# A minibinder for a Streptomyces dehydratase

A phenylalanine projects from a helix of the target, 4a-hydroxytetrahydrobiopterin dehydratase from Streptomyces, at one end of the site explored here. The binder is a 94-residue miniprotein that lays a sheet of strands across this helical surface. All structures and outcomes below are computed, with nothing measured in a laboratory.

Target sequence: MPTEPLPQREVEDRLRELPGWSFADDRISRTYRLATHFAAAAMVVHVARVQDELDHHSDLTLGYDTVTVSVHTHEAGGAVTERDFRLASRVDAVAAAHGAS

Starting binder: GETESYVIRGENGNLAIIIFYDRDTNTFTAVALYNDGDTISIAEVIFTLPDDEDFLALTDEEIPELVLDLLADHIELIRSDEELSATRVSNRDR

At the start, binder L33, N35 and I40 surround that phenylalanine, target F38. Binder I18 and F20 lie along the same helix, while V7 and R9 meet target A97 and H98. Each candidate makes replacements in the binder and is compared with the parent sequence, the best design up to that point.

## The outer strands and the loops

What is the verdict on V7→A + E44→F: tighter, looser or the same predicted binding? Looser. In the parent sequence, binder V7 rests against target A97 and H98, and binder E44 forms a salt bridge with target R49. The candidate cannot be placed on the target with confidence, so its contacts are unknown and neither replacement can be singled out.

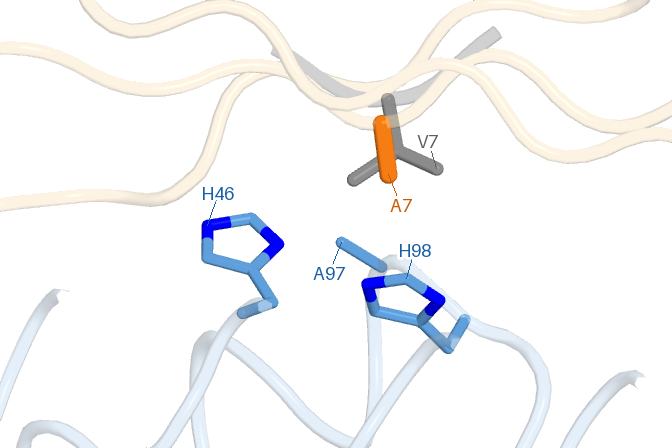
V7→A near target H46, A97 and H98, with the old side chain gray, the new one orange and target residues blue. Each close-up shows one of several predicted models, with close polar atoms joined by dashes; the discussion ignores those that don't recur across predictions.

Will I78→L let the binder engage the target more strongly? No, about as strongly, by prediction. Neither side chain at this loop position keeps a contact with the target, so exchanging similar hydrophobic residues presumably leaves the interface alone. I78 stays.

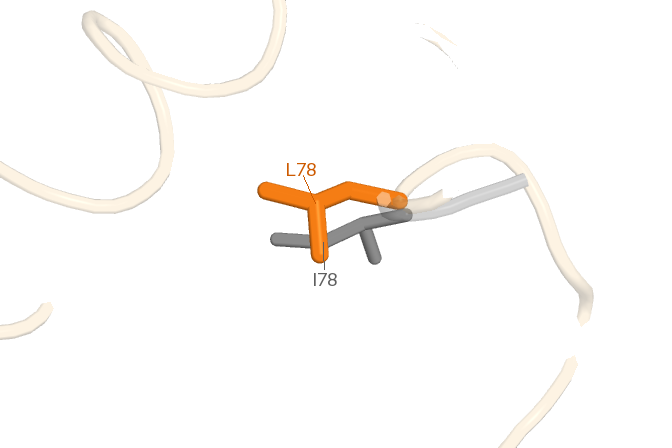
I78→L, with no target residue near enough to be drawn.

Does R92→P reduce the binder's predicted affinity? No, it raises it. The arginine, in the binder's tail loop, has no lasting contact, whereas proline settles against target S89 and R90. Binder E2 also gains a salt bridge with target R86. The new packing may help, as may removing a positive charge near the target's arginines. This candidate becomes the parent sequence.

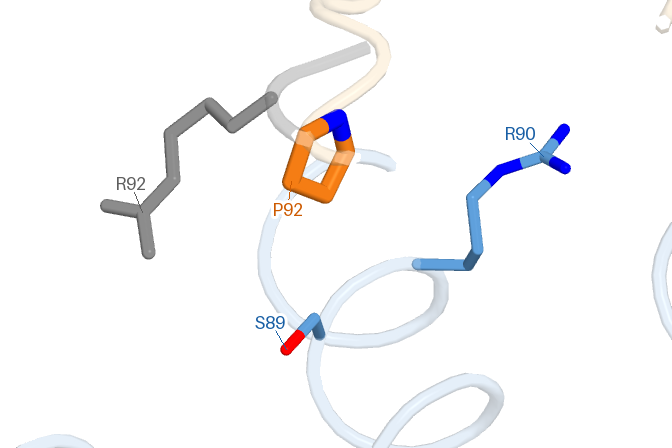
R92→P beside target S89 and R90.

Is modelled binding preserved, improved or reduced following V7→A alone? Reduced. Alanine on strand 1 still touches target A97 and H98, but neighboring binder I18 loses its contact with H98. Valine's extra methyl groups probably fill this corner better, and a new salt bridge from binder D93 to target R90 does not compensate. V7 stays.

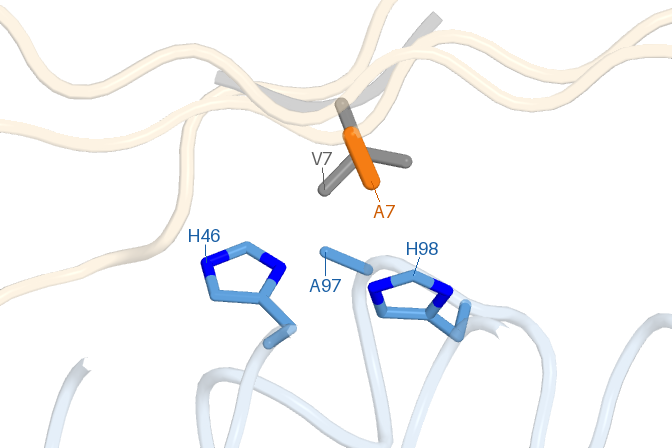
V7→A facing target H46, A97 and H98.

## The middle of the sheet and the tail

Does the L33→V candidate gain or lose predicted affinity? It loses a great deal. Both side chains on strand 3 touch target F38, and elsewhere binder R9 loses a hydrogen bond to the backbone of target A97. The size of the drop is not obvious from these contacts, but the shorter, branched valine may cover the aromatic ring less well. L33 stays.

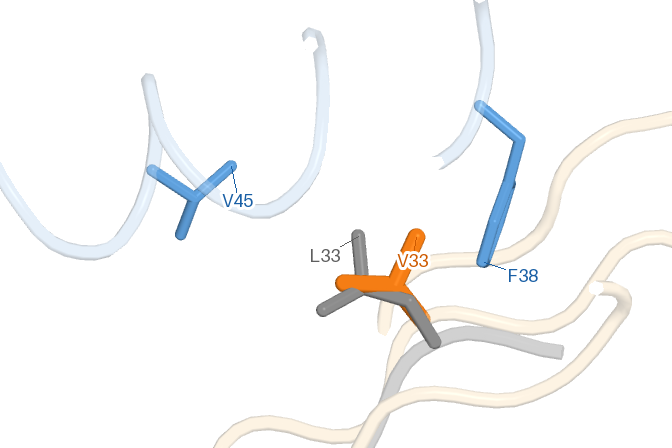
L33→V next to target F38 and V45.

How does E44→T come out: tighter, looser or the same in the model? About the same. Threonine on strand 4 gives up the salt bridge with target R49, while binder L33 picks up target A42 and the backbone of binder G13 bonds to target T36. The bridge appears dispensable in this setting, but with nothing gained overall, E44 remains.

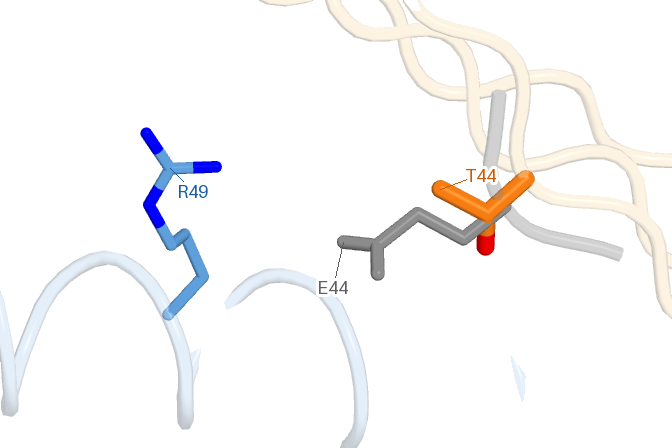
E44→T near target R49.

Will S90→P let the binder engage the target more strongly? Yes, more strongly, according to the prediction. Serine and proline both only graze target A93, and binder R9 loses its hydrogen bond to target A97, so contacts do not explain the gain. Proline restricts the backbone and may hold the tail in a suitable shape. It joins P92 in the parent sequence.

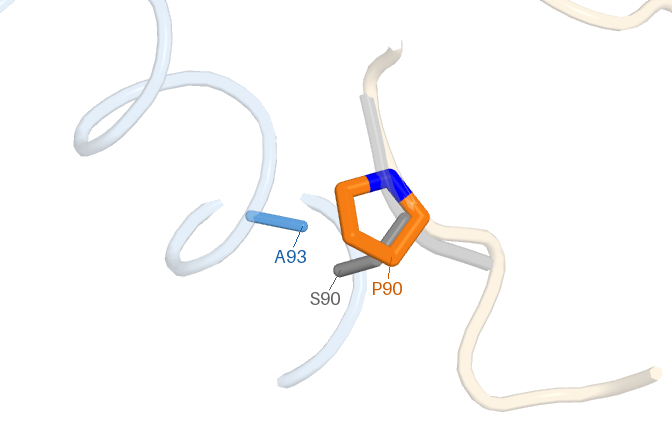
S90→P beside target A93.

Does F20→E reduce the computed affinity? No, it raises it. On strand 2, phenylalanine lies against target H46 and R49, and glutamate trades that packing for a salt bridge with R49. Binder P90 also closes onto target A93, although binder E2 and T3 lose polar contacts. The arginine seems to favor an opposite charge over an aromatic ring here, and E20 is carried forward.

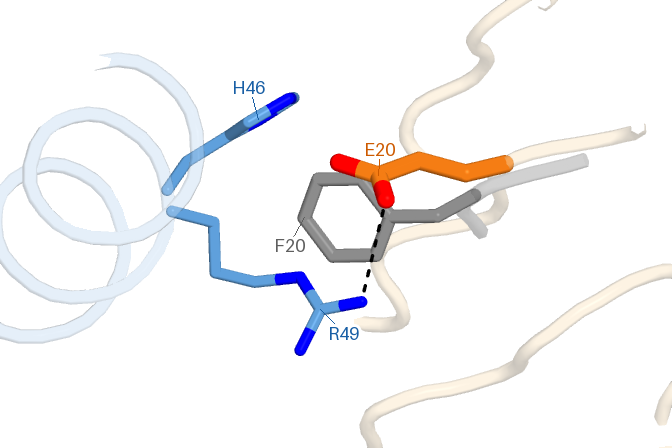
F20→E facing target H46 and R49.

Is predicted binding preserved, improved or reduced following E20→D + D93→P? Reduced. Aspartate at position 20 keeps the salt bridge with target R49. Proline at 93 gives up both packing and a salt bridge with target R86, and binder N91 comes away from target R90. The tail is a plausible cause, but the shorter acid at 20 could also contribute. Neither replacement is kept.

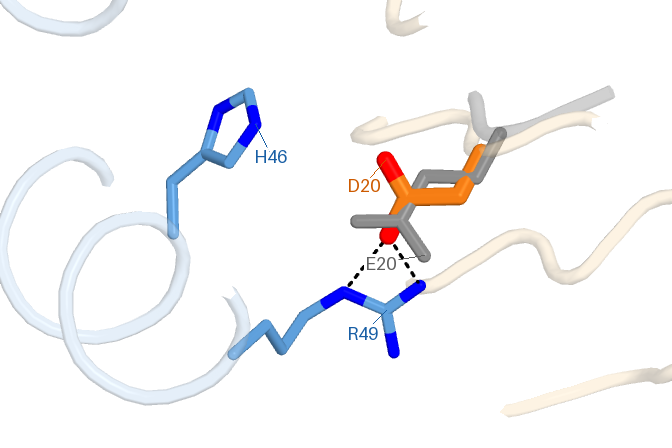
E20→D near target H46 and R49.

## Around target F38 and H98

Does the N35→Q candidate gain or lose affinity? Neither; predicted affinity is essentially unchanged. Both amides on strand 3 lie against target F38, so this position seems to have room for an extra methylene, even though binder L33 slips off target A42. The parent sequence keeps N35.

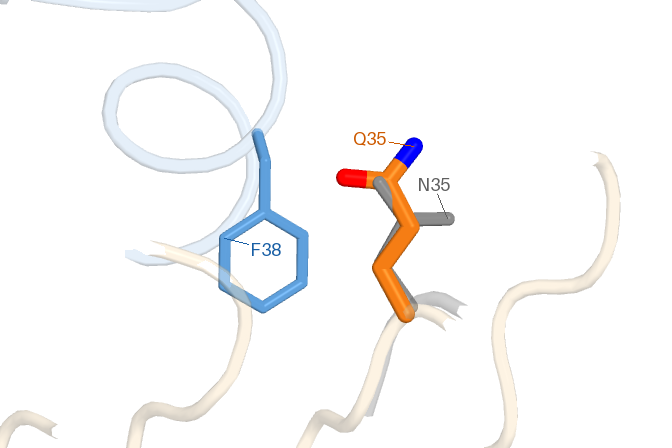
N35→Q beside target F38.

For R9→K, is the modelled binding tighter, looser or the same? Much the same. Arginine on strand 1 lies against target H98 and hydrogen bonds to the backbones of A97 and H98. Lysine retains only the bond to A97. Either positive side chain probably suits the exposed carbonyls at the end of this target helix. R9 stays.

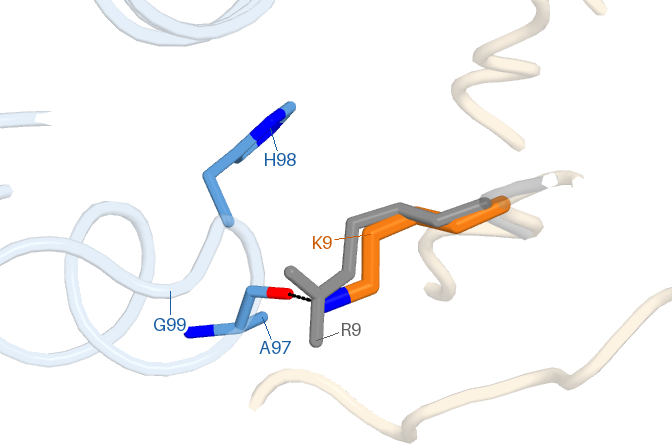
R9→K near target A97, H98 and G99.

Will L33→S let the binder engage the target more strongly? No, far less strongly in the prediction. In the present parent sequence, leucine spans target F38 and A42. Serine touches only F38, and binder A16 loses its contact with that ring. Taken with the valine result, this suggests that the patch needs both leucine's reach and its nonpolar bulk. Serine is rejected.

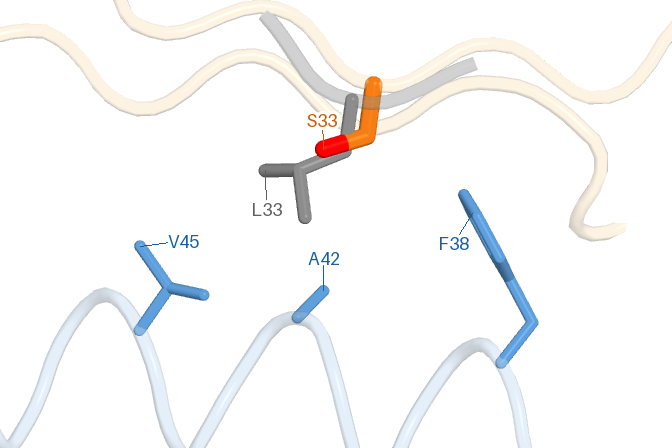
L33→S facing target F38, A42 and V45.

Does R9→L + G13→F reduce the predicted affinity? Yes, sharply. Leucine still touches target H98 but cannot make arginine's hydrogen bonds. Phenylalanine replaces a loop glycine that only brushes target F38 and reaches target A35 and A39, while binder A16 loses F38 and L33 loses A42. Either the missing bonds or a ring that displaces the sheet could be responsible. Both replacements are dropped.

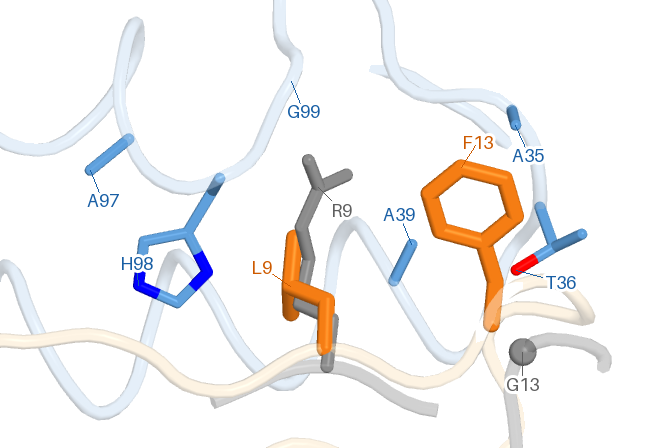
R9→L + G13→F with target A35, T36, A39, A97, H98 and G99.

## The target R49 patch and the tail

Is computed binding preserved, improved or reduced following E44→Q? Reduced. The neutral amide loses the salt bridge with target R49, binder A16 leaves target F38, and binder R9 loses its bond to target H98. Threonine gives up the same bridge without penalty in an earlier parent sequence, so charge alone is not a sufficient explanation. The different background or side-chain shape may matter. E44 stays.

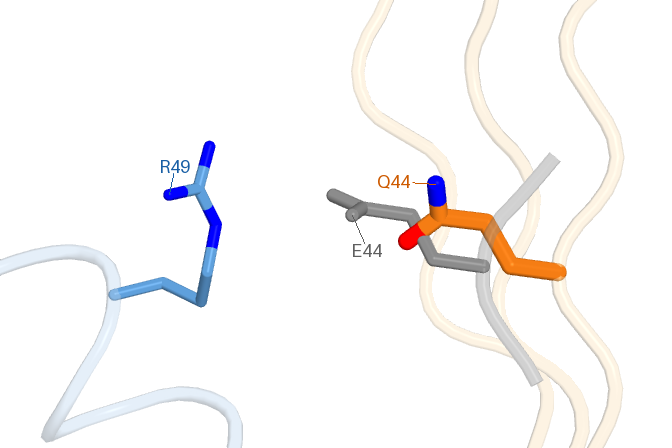
E44→Q near target R49.

Does the P92→T candidate gain or lose predicted affinity? Neither, to any clear degree. Threonine keeps proline's contact with target S89 and exchanges packing on target R90 for a hydrogen bond to its backbone. The earlier gain here may therefore owe more to swapping arginine for a compact, neutral residue than to proline itself. P92 is retained.

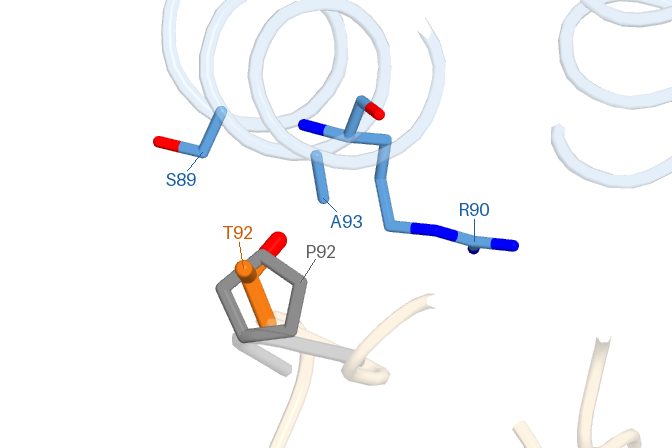
P92→T beside target S89, R90 and A93.

What is the verdict on V31→L: tighter, looser or the same? The same, as modelled. Valine on strand 3 sits against target R49, whereas leucine only skims V45 and R49, and binder I18 loses target V45. The larger side chain apparently finds no extra space to fill usefully, so V31 remains.

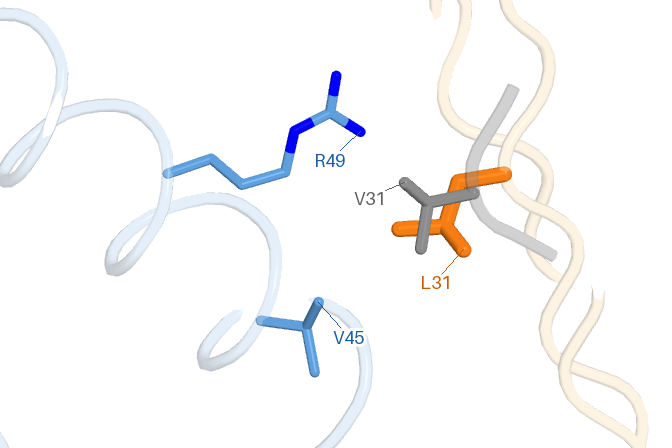
V31→L near target V45 and R49.

Will T3→I + E20→A let the binder engage the target more strongly? No, less strongly, by prediction. Neither residue at loop position 3 holds a contact in this comparison. Alanine at 20 loses the salt bridge and hardly reaches target R49, while binder A16 and L33 lose contacts with target F38 and A42, respectively. The missing acid is the likelier cause, though it is not isolated. The parent sequence stands.

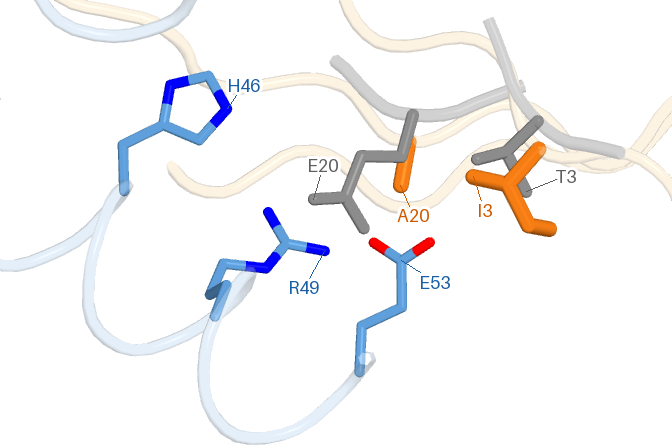
T3→I + E20→A with target H46, R49 and E53.

Does Y34→T + N91→Y reduce the predicted affinity? No, it raises it. Position 34 on strand 3 only grazes target F38 with either residue. In the tail, asparagine touches target R90, whereas tyrosine spreads across R90, A93 and V94. The gain comes despite binder P92 and D93 losing packing, and despite like charges approaching: binder E20 to target E53, and binder R94 to target R90. The ring's broader coverage is a plausible reason, but the replacements are only tested together. Both are kept.

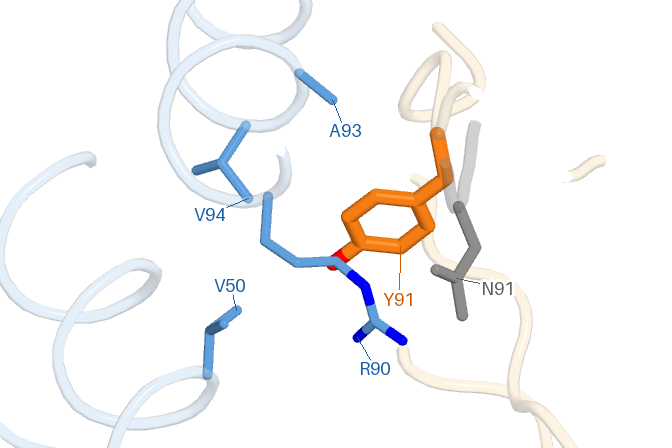
N91→Y against target V50, R90, A93 and V94.

## What the target wants

The best design overall carries F20→E + Y34→T + S90→P + N91→Y + R92→P. It is predicted to bind far better than the starting binder, with a confidently modelled interface.

Final binder: GETESYVIRGENGNLAIIIEYDRDTNTFTAVALTNDGDTISIAEVIFTLPDDEDFLALTDEEIPELVLDLLADHIELIRSDEELSATRVPYPDR

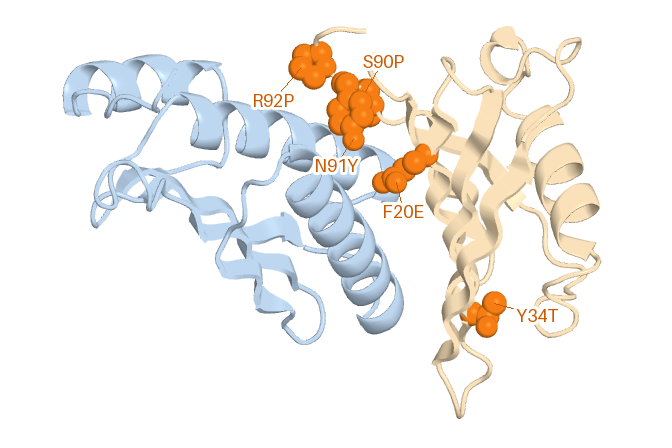
The whole final complex, with the target pale blue, the binder pale orange and side chains that differ from the start as orange spheres.

The predictions favor well-fitted hydrophobic side chains on the sheet. Binder L33 covers target F38 and A42, with A16, N35 and I40 also around the ring, and binder V7 fills the corner at target A97 and H98. Beside it, position 9 accepts arginine or lysine to bond with the target's backbone.

At target R49, they favor glutamate over phenylalanine at binder position 20. Glutamate is also a safe choice at 44, although threonine is tolerated in an earlier background. Along target R90, A93 and V94, they favor a tail with proline at 90, a compact neutral residue at 92 and probably tyrosine at 91, which is tested only alongside T34.

The replacements to avoid, on these predictions, are valine or serine at binder 33, alanine at 7, glutamine at 44, a return to arginine at 92, and the pairing of leucine at 9 with phenylalanine at 13.